Reading a nanobody interface, one replacement at a time

The target is a nucleotide-binding protein of the UspA family, and the binder is a nanobody.

Target sequence: MYSDVLMPTDGSRSANGALRHVIEIASQWDATLHVLYVVDTRLARSGPLLETLRDEGRRAVRDVEVAGTQAGLTVVTEVTEGTPHEVILDYASGHGVDMIVMGTHGRTGLDRVVIGSVAERVVRQSPVPVLTVRFREP

Starting nanobody sequence: QVQLVESGGGLVQAGGSLRLSCAASGIIIKHYLMAWYRQDPGKQRALVARILFGGRTKYDDSVKGRFTISRDNAKNTVHLQMNSLKPEDTAVYYCNAFDIWELENYWGQGTQVTVSS

Predicted complex (target, then binder):
């Protein structure tokens, strides 16, 4: 049913909540897990801040890759710059993604509105099923 | 502090069975990726079986149909039922818990399984 599942991540704990669900779903169909971090160019366009966000993105996708691989999944990672919802939708189209799994909240300590807006826009515009996961404090 | 304590290993004749148990404390096992690994002398630990958050199981090809991983969330224990044992199954078996949030592995002390011809 599903061959390719996309999980956008910003490295937050709420993204880890989505990770449990994506592991279960991808494992059911032996799907490839795509992990995508978008460096939001509305926040940083050049210089040391952009490089810091790129480094954060590489760490975030690697952390998810470690967890997914530990669960026995094939994982592909990417860090891409741009407007988050646009990059997510373009990635899904360009890589034949069958489902998007994402959290509804973003980074702890940051304005959650931007991350919530990303999920909303992805849900409204996605040509494939979107599973949204709400992180609940344990 | 996380502790995983294996039991149930021992000496058994080929064709026999053993049931390994892993008692966990300091974690709630249903929130972890739980697995059994084996280690042969001079080699790295190799996955034998894993159980996912929702109970889905995965096995190394060499043990499919012979071994069954299960967990009892109420007792906070994980088991490995080992049937139709072969001399090649001789190894130290380890219980593993993996925390996907902290990217931490927790290991038990290991229990020896020896299968004689």
């Amino acid at each position: 049913m599903y061959s390719d599942v996309l999980m956008p991540t910003d490295g937050s704990r709420s993204a880890n909540g989505a990770l449990r669900h994506v592991i279960e779903i991808a494992s059911q169909w032996d799907a490839t897990l795509h992990v995508l971090y978008v460096v939001d160019t509305r926040l940083a366009r050049s210089g040391p801040l952009l490089e810091t966000l790129r480094d954060e993105g590489r760490r975030a996708v690697r952390d998810v890759e470690v967890a997914g691989t530990q669960a026995g999944l094939t994982v592909v990672t990417e860090v891409t710059e741009g407007t988050p919802h646009e990059v997510i939708l373009d990635y899904a189209s360009g890589h034949g993604v069958d489902m998007i799994v994402m959290g509804t909240h973003g980074r702890t300590g940051l304005d959650r509105v931007v991350i919530g807006s990303v999920a909303e826009r992805v849900v409204r515009q996605s040509p494939v099923p979107v599973l949204t996961v709400r992180f609940r404090e344990p | 502090q996380v502790q995983l304590v294996e039991s149930g290993g021992g000496l058994v004749q080929a064709g026999g069975s053993l049931r390994l148990s892993c008692a966990a404390s300091g974690i709630i096992i249903k929130h972890y990726l739980m697995a059994w690994y084996r280690q042969d002398p001079g080699k790295q630990r190799a996955l034998v079986a894993r159980i996912l958050f929702g109970g889905r199981t995965k096995y190394d090809d060499s043990v499919k149909g012979r071994f069954t991983i299960s967990r009892d969330n109420a007792k906070n224990t994980v088991h490995l039922q080992m049937n139709s044992l072969k001399p090649e199954d001789t190894a130290v078996y380890y219980c593993n818990a993996f925390d996907i949030w902290e990217l931490e592995n927790y290991w038990g002390q290991g229990t020896q399984v020896t299968v004689s011809s």

Both the structures and the binding outcomes below are computed by a model that judges predicted interfaces; none of them is measured.

The first candidate carries one replacement in CDR3 of the nanobody, F to Y at position 98. Is binding to the target preserved, improved, or reduced?

Prediction: Reduced, and by a large margin. In the starting design, F98 rests against A67 and Q70 of the target. With Y98, the model no longer settles on a trustworthy placement, so there are no new contacts to read. The only chemical difference is an added hydroxyl, so a likely reason is that this spot tolerates extra polarity poorly. The starting design remains the working design.

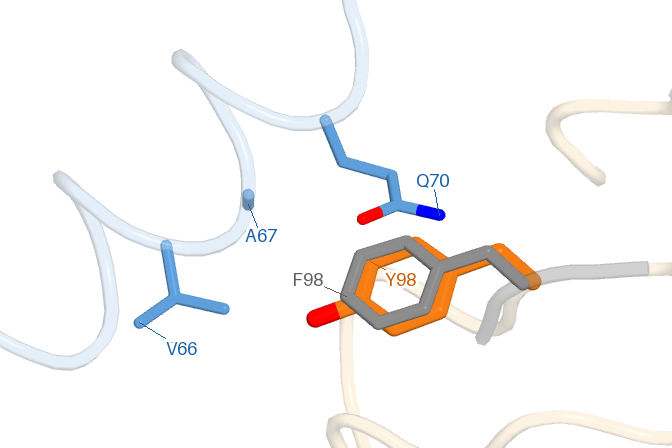
F to Y at position 98, with target residues V66, A67 and Q70; the old side chain is gray, the new one orange and the target's residues blue. Dashes in these pictures mark polar contacts in a single prediction; the text goes by what most predictions agree on, which may be fewer bonds.

The next candidate pairs R to Y at position 50, in CDR2, with F to Y at position 98. How does it stack up against the working design?

Prediction: Far behind it. The R50 side chain hydrogen-bonds to the backbone of target Q70 and lies against A71, while F98 covers A67 and Q70. Neither new tyrosine gets a reliable placement. Since Y98 alone is already predicted to be very damaging, this pair cannot show what Y50 does by itself. The working design is unchanged.

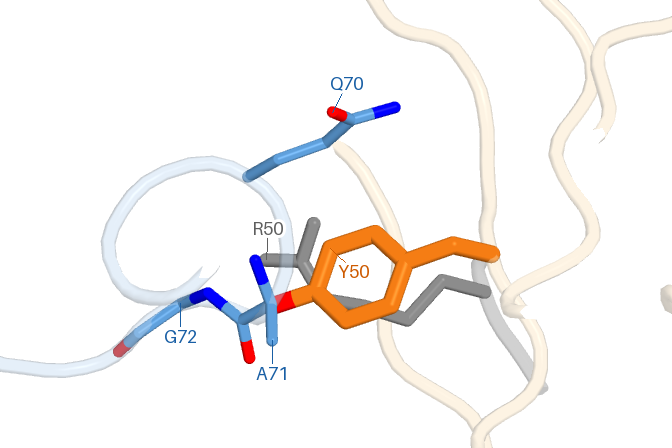
R to Y at position 50, with target residues Q70, A71 and G72.

Now a single replacement in CDR2, R to I at position 56. What is the binding verdict?

Prediction: Favorable, with stronger binding expected. R56 hydrogen-bonds to the backbone of target S27 and to Q28, and packs against both. I56 gives up the hydrogen bonds but keeps the packing, and I100 of the binder now also touches target I23. Perhaps an uncharged side chain is simply easier to bury here than arginine. I56 joins the working design.

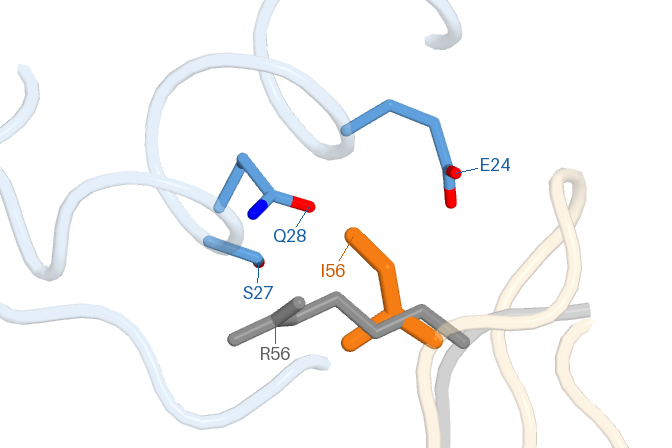
R to I at position 56, with target residues E24, S27 and Q28.

Two CDR3 replacements come together next: W to Y at position 101 and N to H at position 105. Is predicted binding preserved, improved, or reduced?

Prediction: Improved. W101 makes only light contact with target N16, R20 and F135, whereas Y101 packs against L19. N105 has a hydrogen bond to Q70, and H105 merely grazes that residue. F98 also loses its packing on A67. The contact at L19 may help, but the losses point the other way, so the contacts do not fully explain the gain, and the pair cannot be separated. Y101 and H105 are both carried forward.

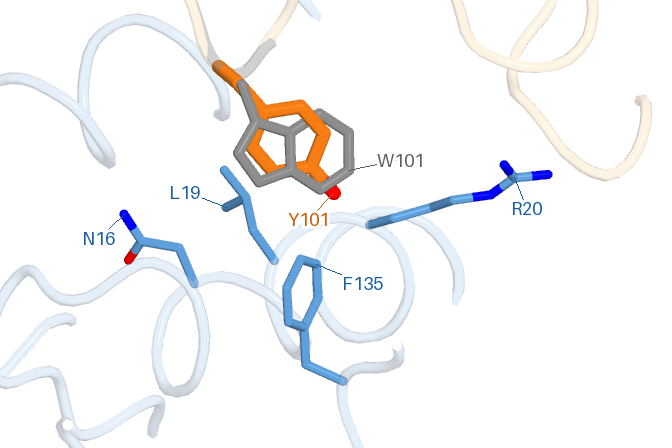
W to Y at position 101, with target residues N16, L19, R20 and F135.

The next candidate changes two neighbors in CDR2, F to G at position 53 and G to Y at position 55. How does it compare with the working design?

Prediction: Far behind it. F53 packs on target R20 and E24, and its backbone hydrogen-bonds to E24; G53 holds no lasting contact. Y55 only brushes Q28. Nearby, H31 loses its hydrogen bond to R20 and the backbone of G54 loses its own to E24, while L52 shifts from A71 to I23 and E24. Glycine has no side chain to replace the phenylalanine's packing, which probably contributes, though Y55 may share the blame. Neither replacement is kept.

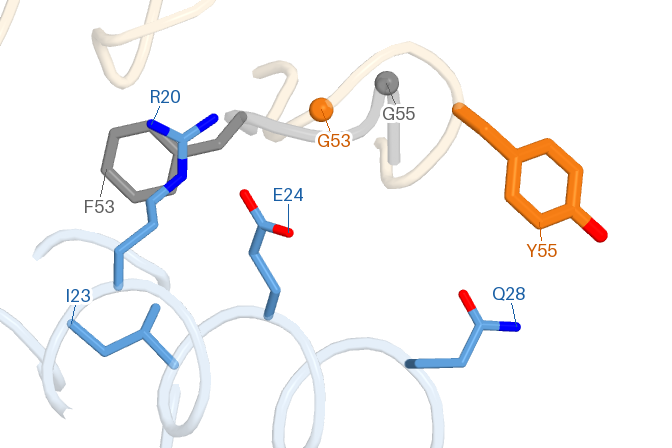
F to G at position 53 and G to Y at position 55, with target residues R20, I23, E24 and Q28.

Consider F to L at position 53 in CDR2 together with F to E at position 98 in CDR3. What is the verdict on binding?

Prediction: Unfavorable, with much weaker binding expected. F53 has the R20 and E24 contacts just described, and F98 packs on Q70. Neither L53 nor E98 is placed with confidence. E98 puts a charge where an aromatic ring sat, which fits the earlier sign that position 98 dislikes polarity, but the share due to L53 stays unknown. The working design stands.

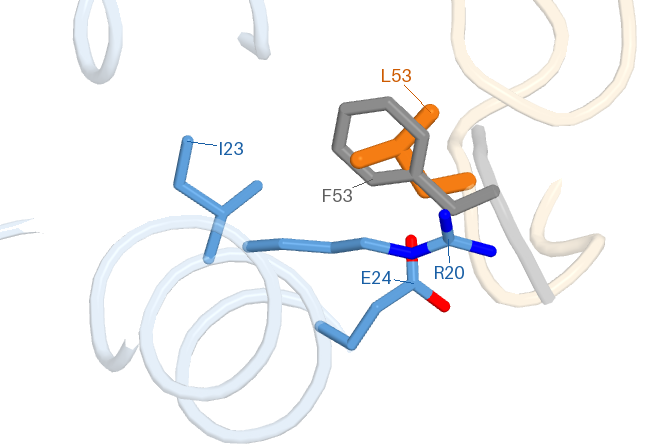
F to L at position 53, laid onto the earlier design's pose, with target residues R20, I23 and E24.

Here G to Y at position 55 returns, now with K to R at position 58, also in CDR2. Is binding preserved, improved, or reduced?

Prediction: Preserved, more or less. G55 barely meets E24, and Y55 finds no steady partner. The K58 side chain hydrogen-bonds to the backbone of target A71; R58 forms a salt bridge with D30 instead. I56 also picks up packing on E24. Arginine keeps the positive charge, so one polar contact may simply stand in for another. With no clear gain, neither replacement is adopted.

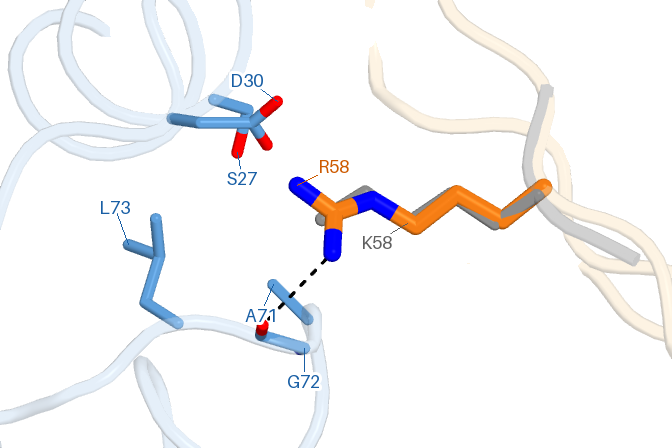
K to R at position 58, with target residues S27, D30, A71, G72 and L73.

The next candidate combines H to D at position 31 in CDR1 with E to T at position 102 in CDR3. How does it stack up against the working design?

Prediction: Ahead of it. H31 hydrogen-bonds to target R20, and D31 makes a salt bridge with the same residue. Neither E102 nor T102 touches the target steadily. Elsewhere, the backbone of K30 gains a hydrogen bond to R20, Y37 gains one to Q70, and F98 packs on A67 again. Opposite charges at D31 and R20 offer a plausible reason, though T102 is not tested separately. Both replacements enter the working design.

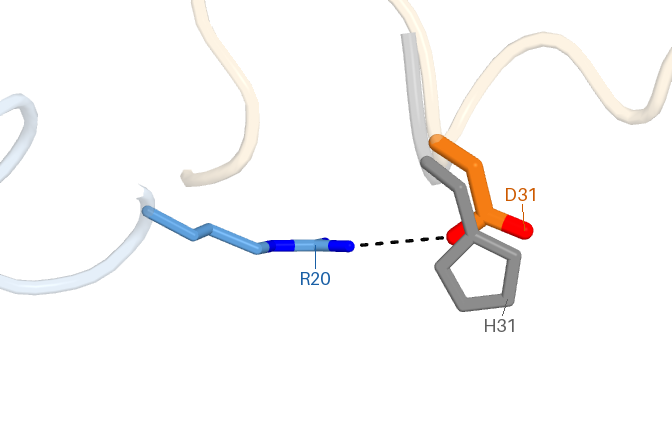
H to D at position 31, with target residue R20.

Two CDR2 positions change next, G to A at 54 and K to S at 58. What is the binding verdict?

Prediction: Indifferent, with no real change. A54 keeps the backbone hydrogen bond to E24 that G54 makes. S58 loses the K58 hydrogen bond to the backbone of A71, but the R50 side chain now makes one there. That substitution may be why little shifts. The working design keeps G54 and K58.

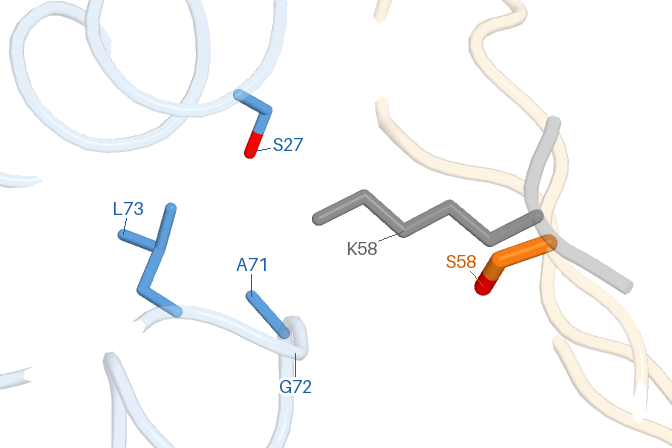
K to S at position 58, with target residues S27, A71, G72 and L73.

What about L to I at position 33 in CDR1, alongside G to A at position 54? Is binding preserved, improved, or reduced?

Prediction: Preserved, roughly. L33 packs on target Q70 and A71, while I33 keeps only A71. A54 again retains the backbone hydrogen bond to E24, and the K58 side chain gains one to the backbone of G72. Leucine and isoleucine are similar in size and greasiness, which likely keeps the effect small. Neither replacement is carried forward.

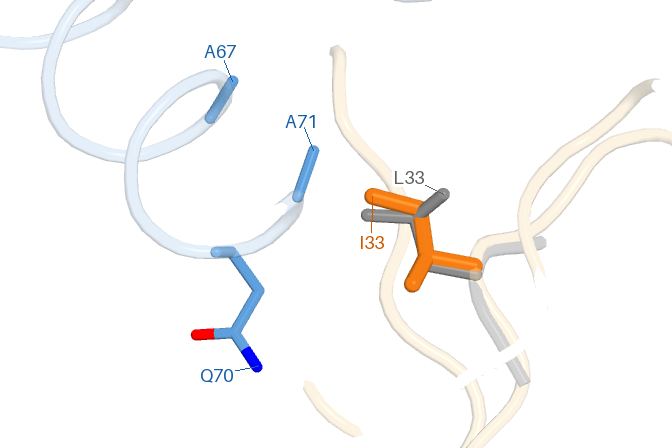
L to I at position 33, with target residues A67, Q70 and A71.

G to A at position 54 appears once more, this time with I to A at position 28 in CDR1. How does this candidate compare with the working design?

Prediction: Roughly level. Neither I28 nor A28 has a steady contact with the target, and A54 holds the same backbone hydrogen bond as G54. K58 again reaches the backbone of G72. With so little altered at the interface, a flat result is unsurprising. The working design is unchanged.

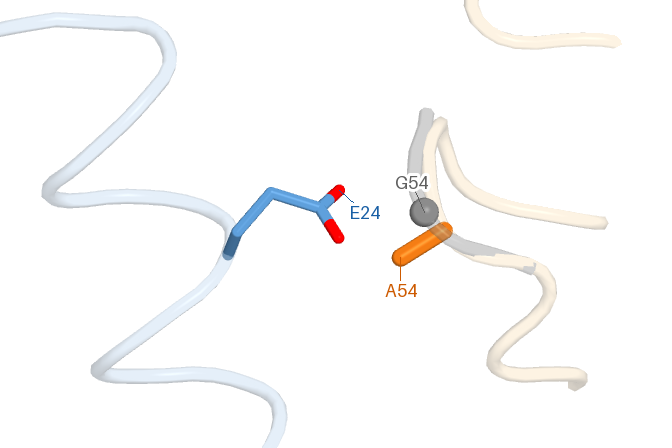
G to A at position 54, with target residue E24.

The next pair is D to Y at position 31 in CDR1 and L to A at position 103 in CDR3. What is the verdict on binding?

Prediction: Unfavorable, with weaker binding expected. D31 has its salt bridge with R20; Y31 can only pack on that residue. L103 packs on target D63, V66 and A67, while A103 scarcely reaches V66. The K30 backbone hydrogen bond to R20 and the F98 packing on A67 also vanish, and F53 trades E24 for I23 as I56 gains E24. A lost charge pair and a shorter side chain could each matter, and this pair cannot say which matters more. D31 and L103 stay.

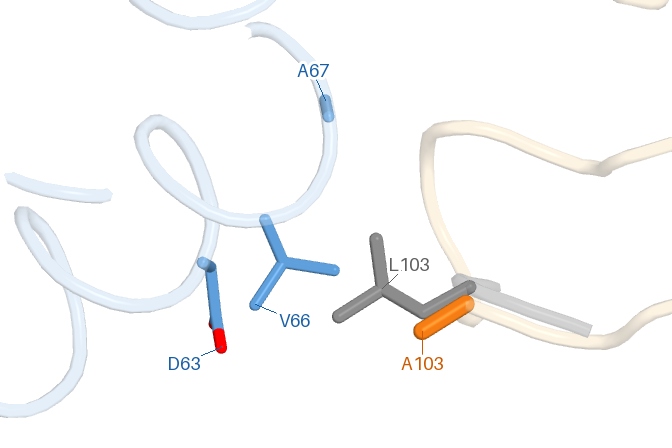
L to A at position 103, with target residues D63, V66 and A67.

Now F to L at position 53 in CDR2 joins L to W at position 103 in CDR3. Is predicted binding preserved, improved, or reduced?

Prediction: Reduced, by a large margin. F53 still packs on R20 and E24 with its backbone bonded to E24, and L103 still covers D63, V66 and A67. Neither new side chain is placed reliably. Tryptophan is much bulkier than leucine and may not fit, but L53 also featured in an earlier failed pair, so the cause remains open. Neither is kept.

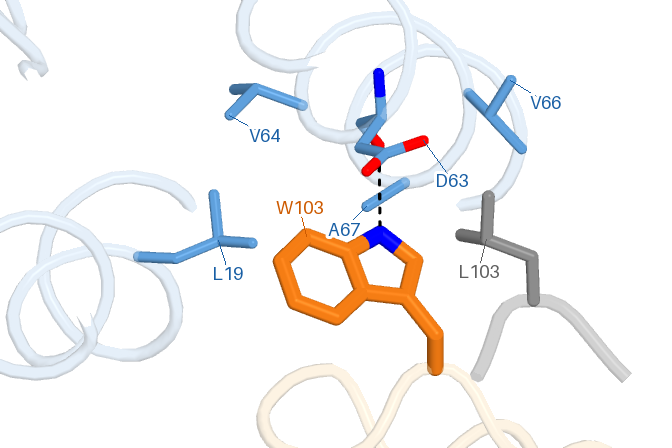
L to W at position 103, with target residues L19, D63, V64, V66 and A67.

Next come F to N at position 53 and L to I at position 103. How does the candidate stack up against the working design?

Prediction: Behind it. I103 packs on the same three target residues as L103. N53 still packs on R20 but loses both its packing on E24 and its backbone hydrogen bond there, and the K30 backbone bond to R20 goes too. Asparagine is smaller and more polar than phenylalanine, so position 53 is the likelier source of the loss, though the pair does not prove it. The working design stands.

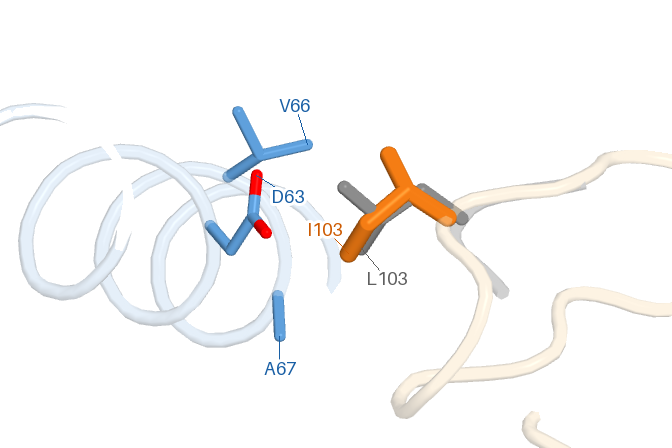
L to I at position 103, with target residues D63, V66 and A67.

Finally, take L to I at position 33 in CDR1 with I to Y at position 56 in CDR2. What is the binding verdict?

Prediction: Indifferent, with no real change. I33 again keeps A71 but not Q70. Y56 packs on S27 and Q28 as I56 does, and its side chain adds a hydrogen bond to the backbone of S27. K58 also gains one to the backbone of G72. Both side chains at 56 are uncharged and pack alike, which may explain the tie; the extra hydrogen bonds bring no visible benefit. Neither replacement is adopted.

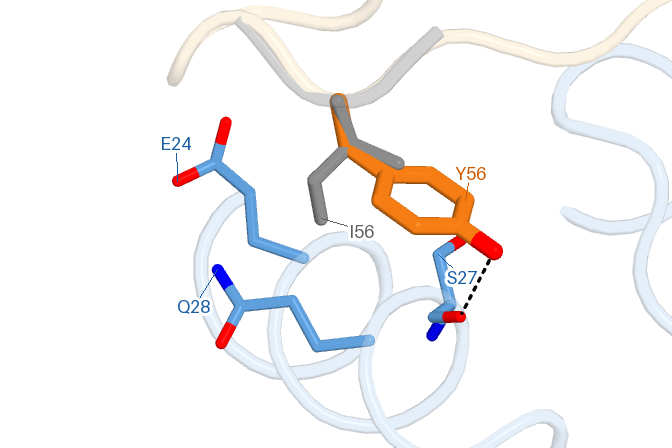
I to Y at position 56, with target residues E24, S27 and Q28.

The best design overall is therefore the one carrying D31, I56, Y101, T102 and H105, and its binding is predicted to be far stronger than that of the starting nanobody.

Final nanobody sequence: QVQLVESGGGLVQAGGSLRLSCAASGIIIKDYLMAWYRQDPGKQRALVARILFGGITKYDDSVKGRFTISRDNAKNTVHLQMNSLKPEDTAVYYCNAFDIYTLEHYWGQGTQVTVSS

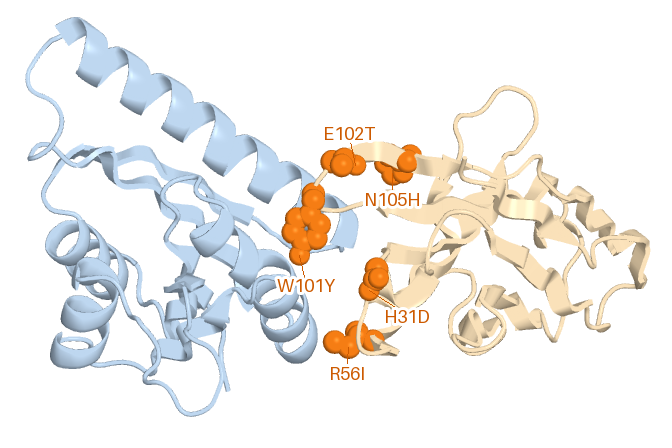
The whole final complex, with the target in pale blue, the binder in pale orange and the side chains that differ from the start as orange spheres.

What does this target want from a binder? The predictions favor a largely greasy surface with a few well-placed polar contacts. Position 98 carries the clearest lesson: keep phenylalanine against A67 and Q70, since tyrosine alone is predicted to be very harmful. Position 53 also seems to want phenylalanine beside R20 and E24; glycine, leucine and asparagine all appear in weaker candidates, though always with a partner. At 103, a mid-sized greasy side chain suits D63, V66 and A67. Alanine and tryptophan there both come in losing pairs, while isoleucine keeps leucine's contacts.

At 56, isoleucine or tyrosine is favored over arginine, so hydrogen bonds alone are no guarantee of a gain. Aspartate at 31 suits the positive charge of R20, with some doubt because T102 arrived alongside it. Y101 and H105 are supported only as a pair. Positions 33, 54 and 58 look forgiving of the changes tried, and R50 is best left alone, because its replacement was never tested apart from Y98. Above all, the predictions advise against polar groups at 98 and against giving up the contacts around R20 and E24.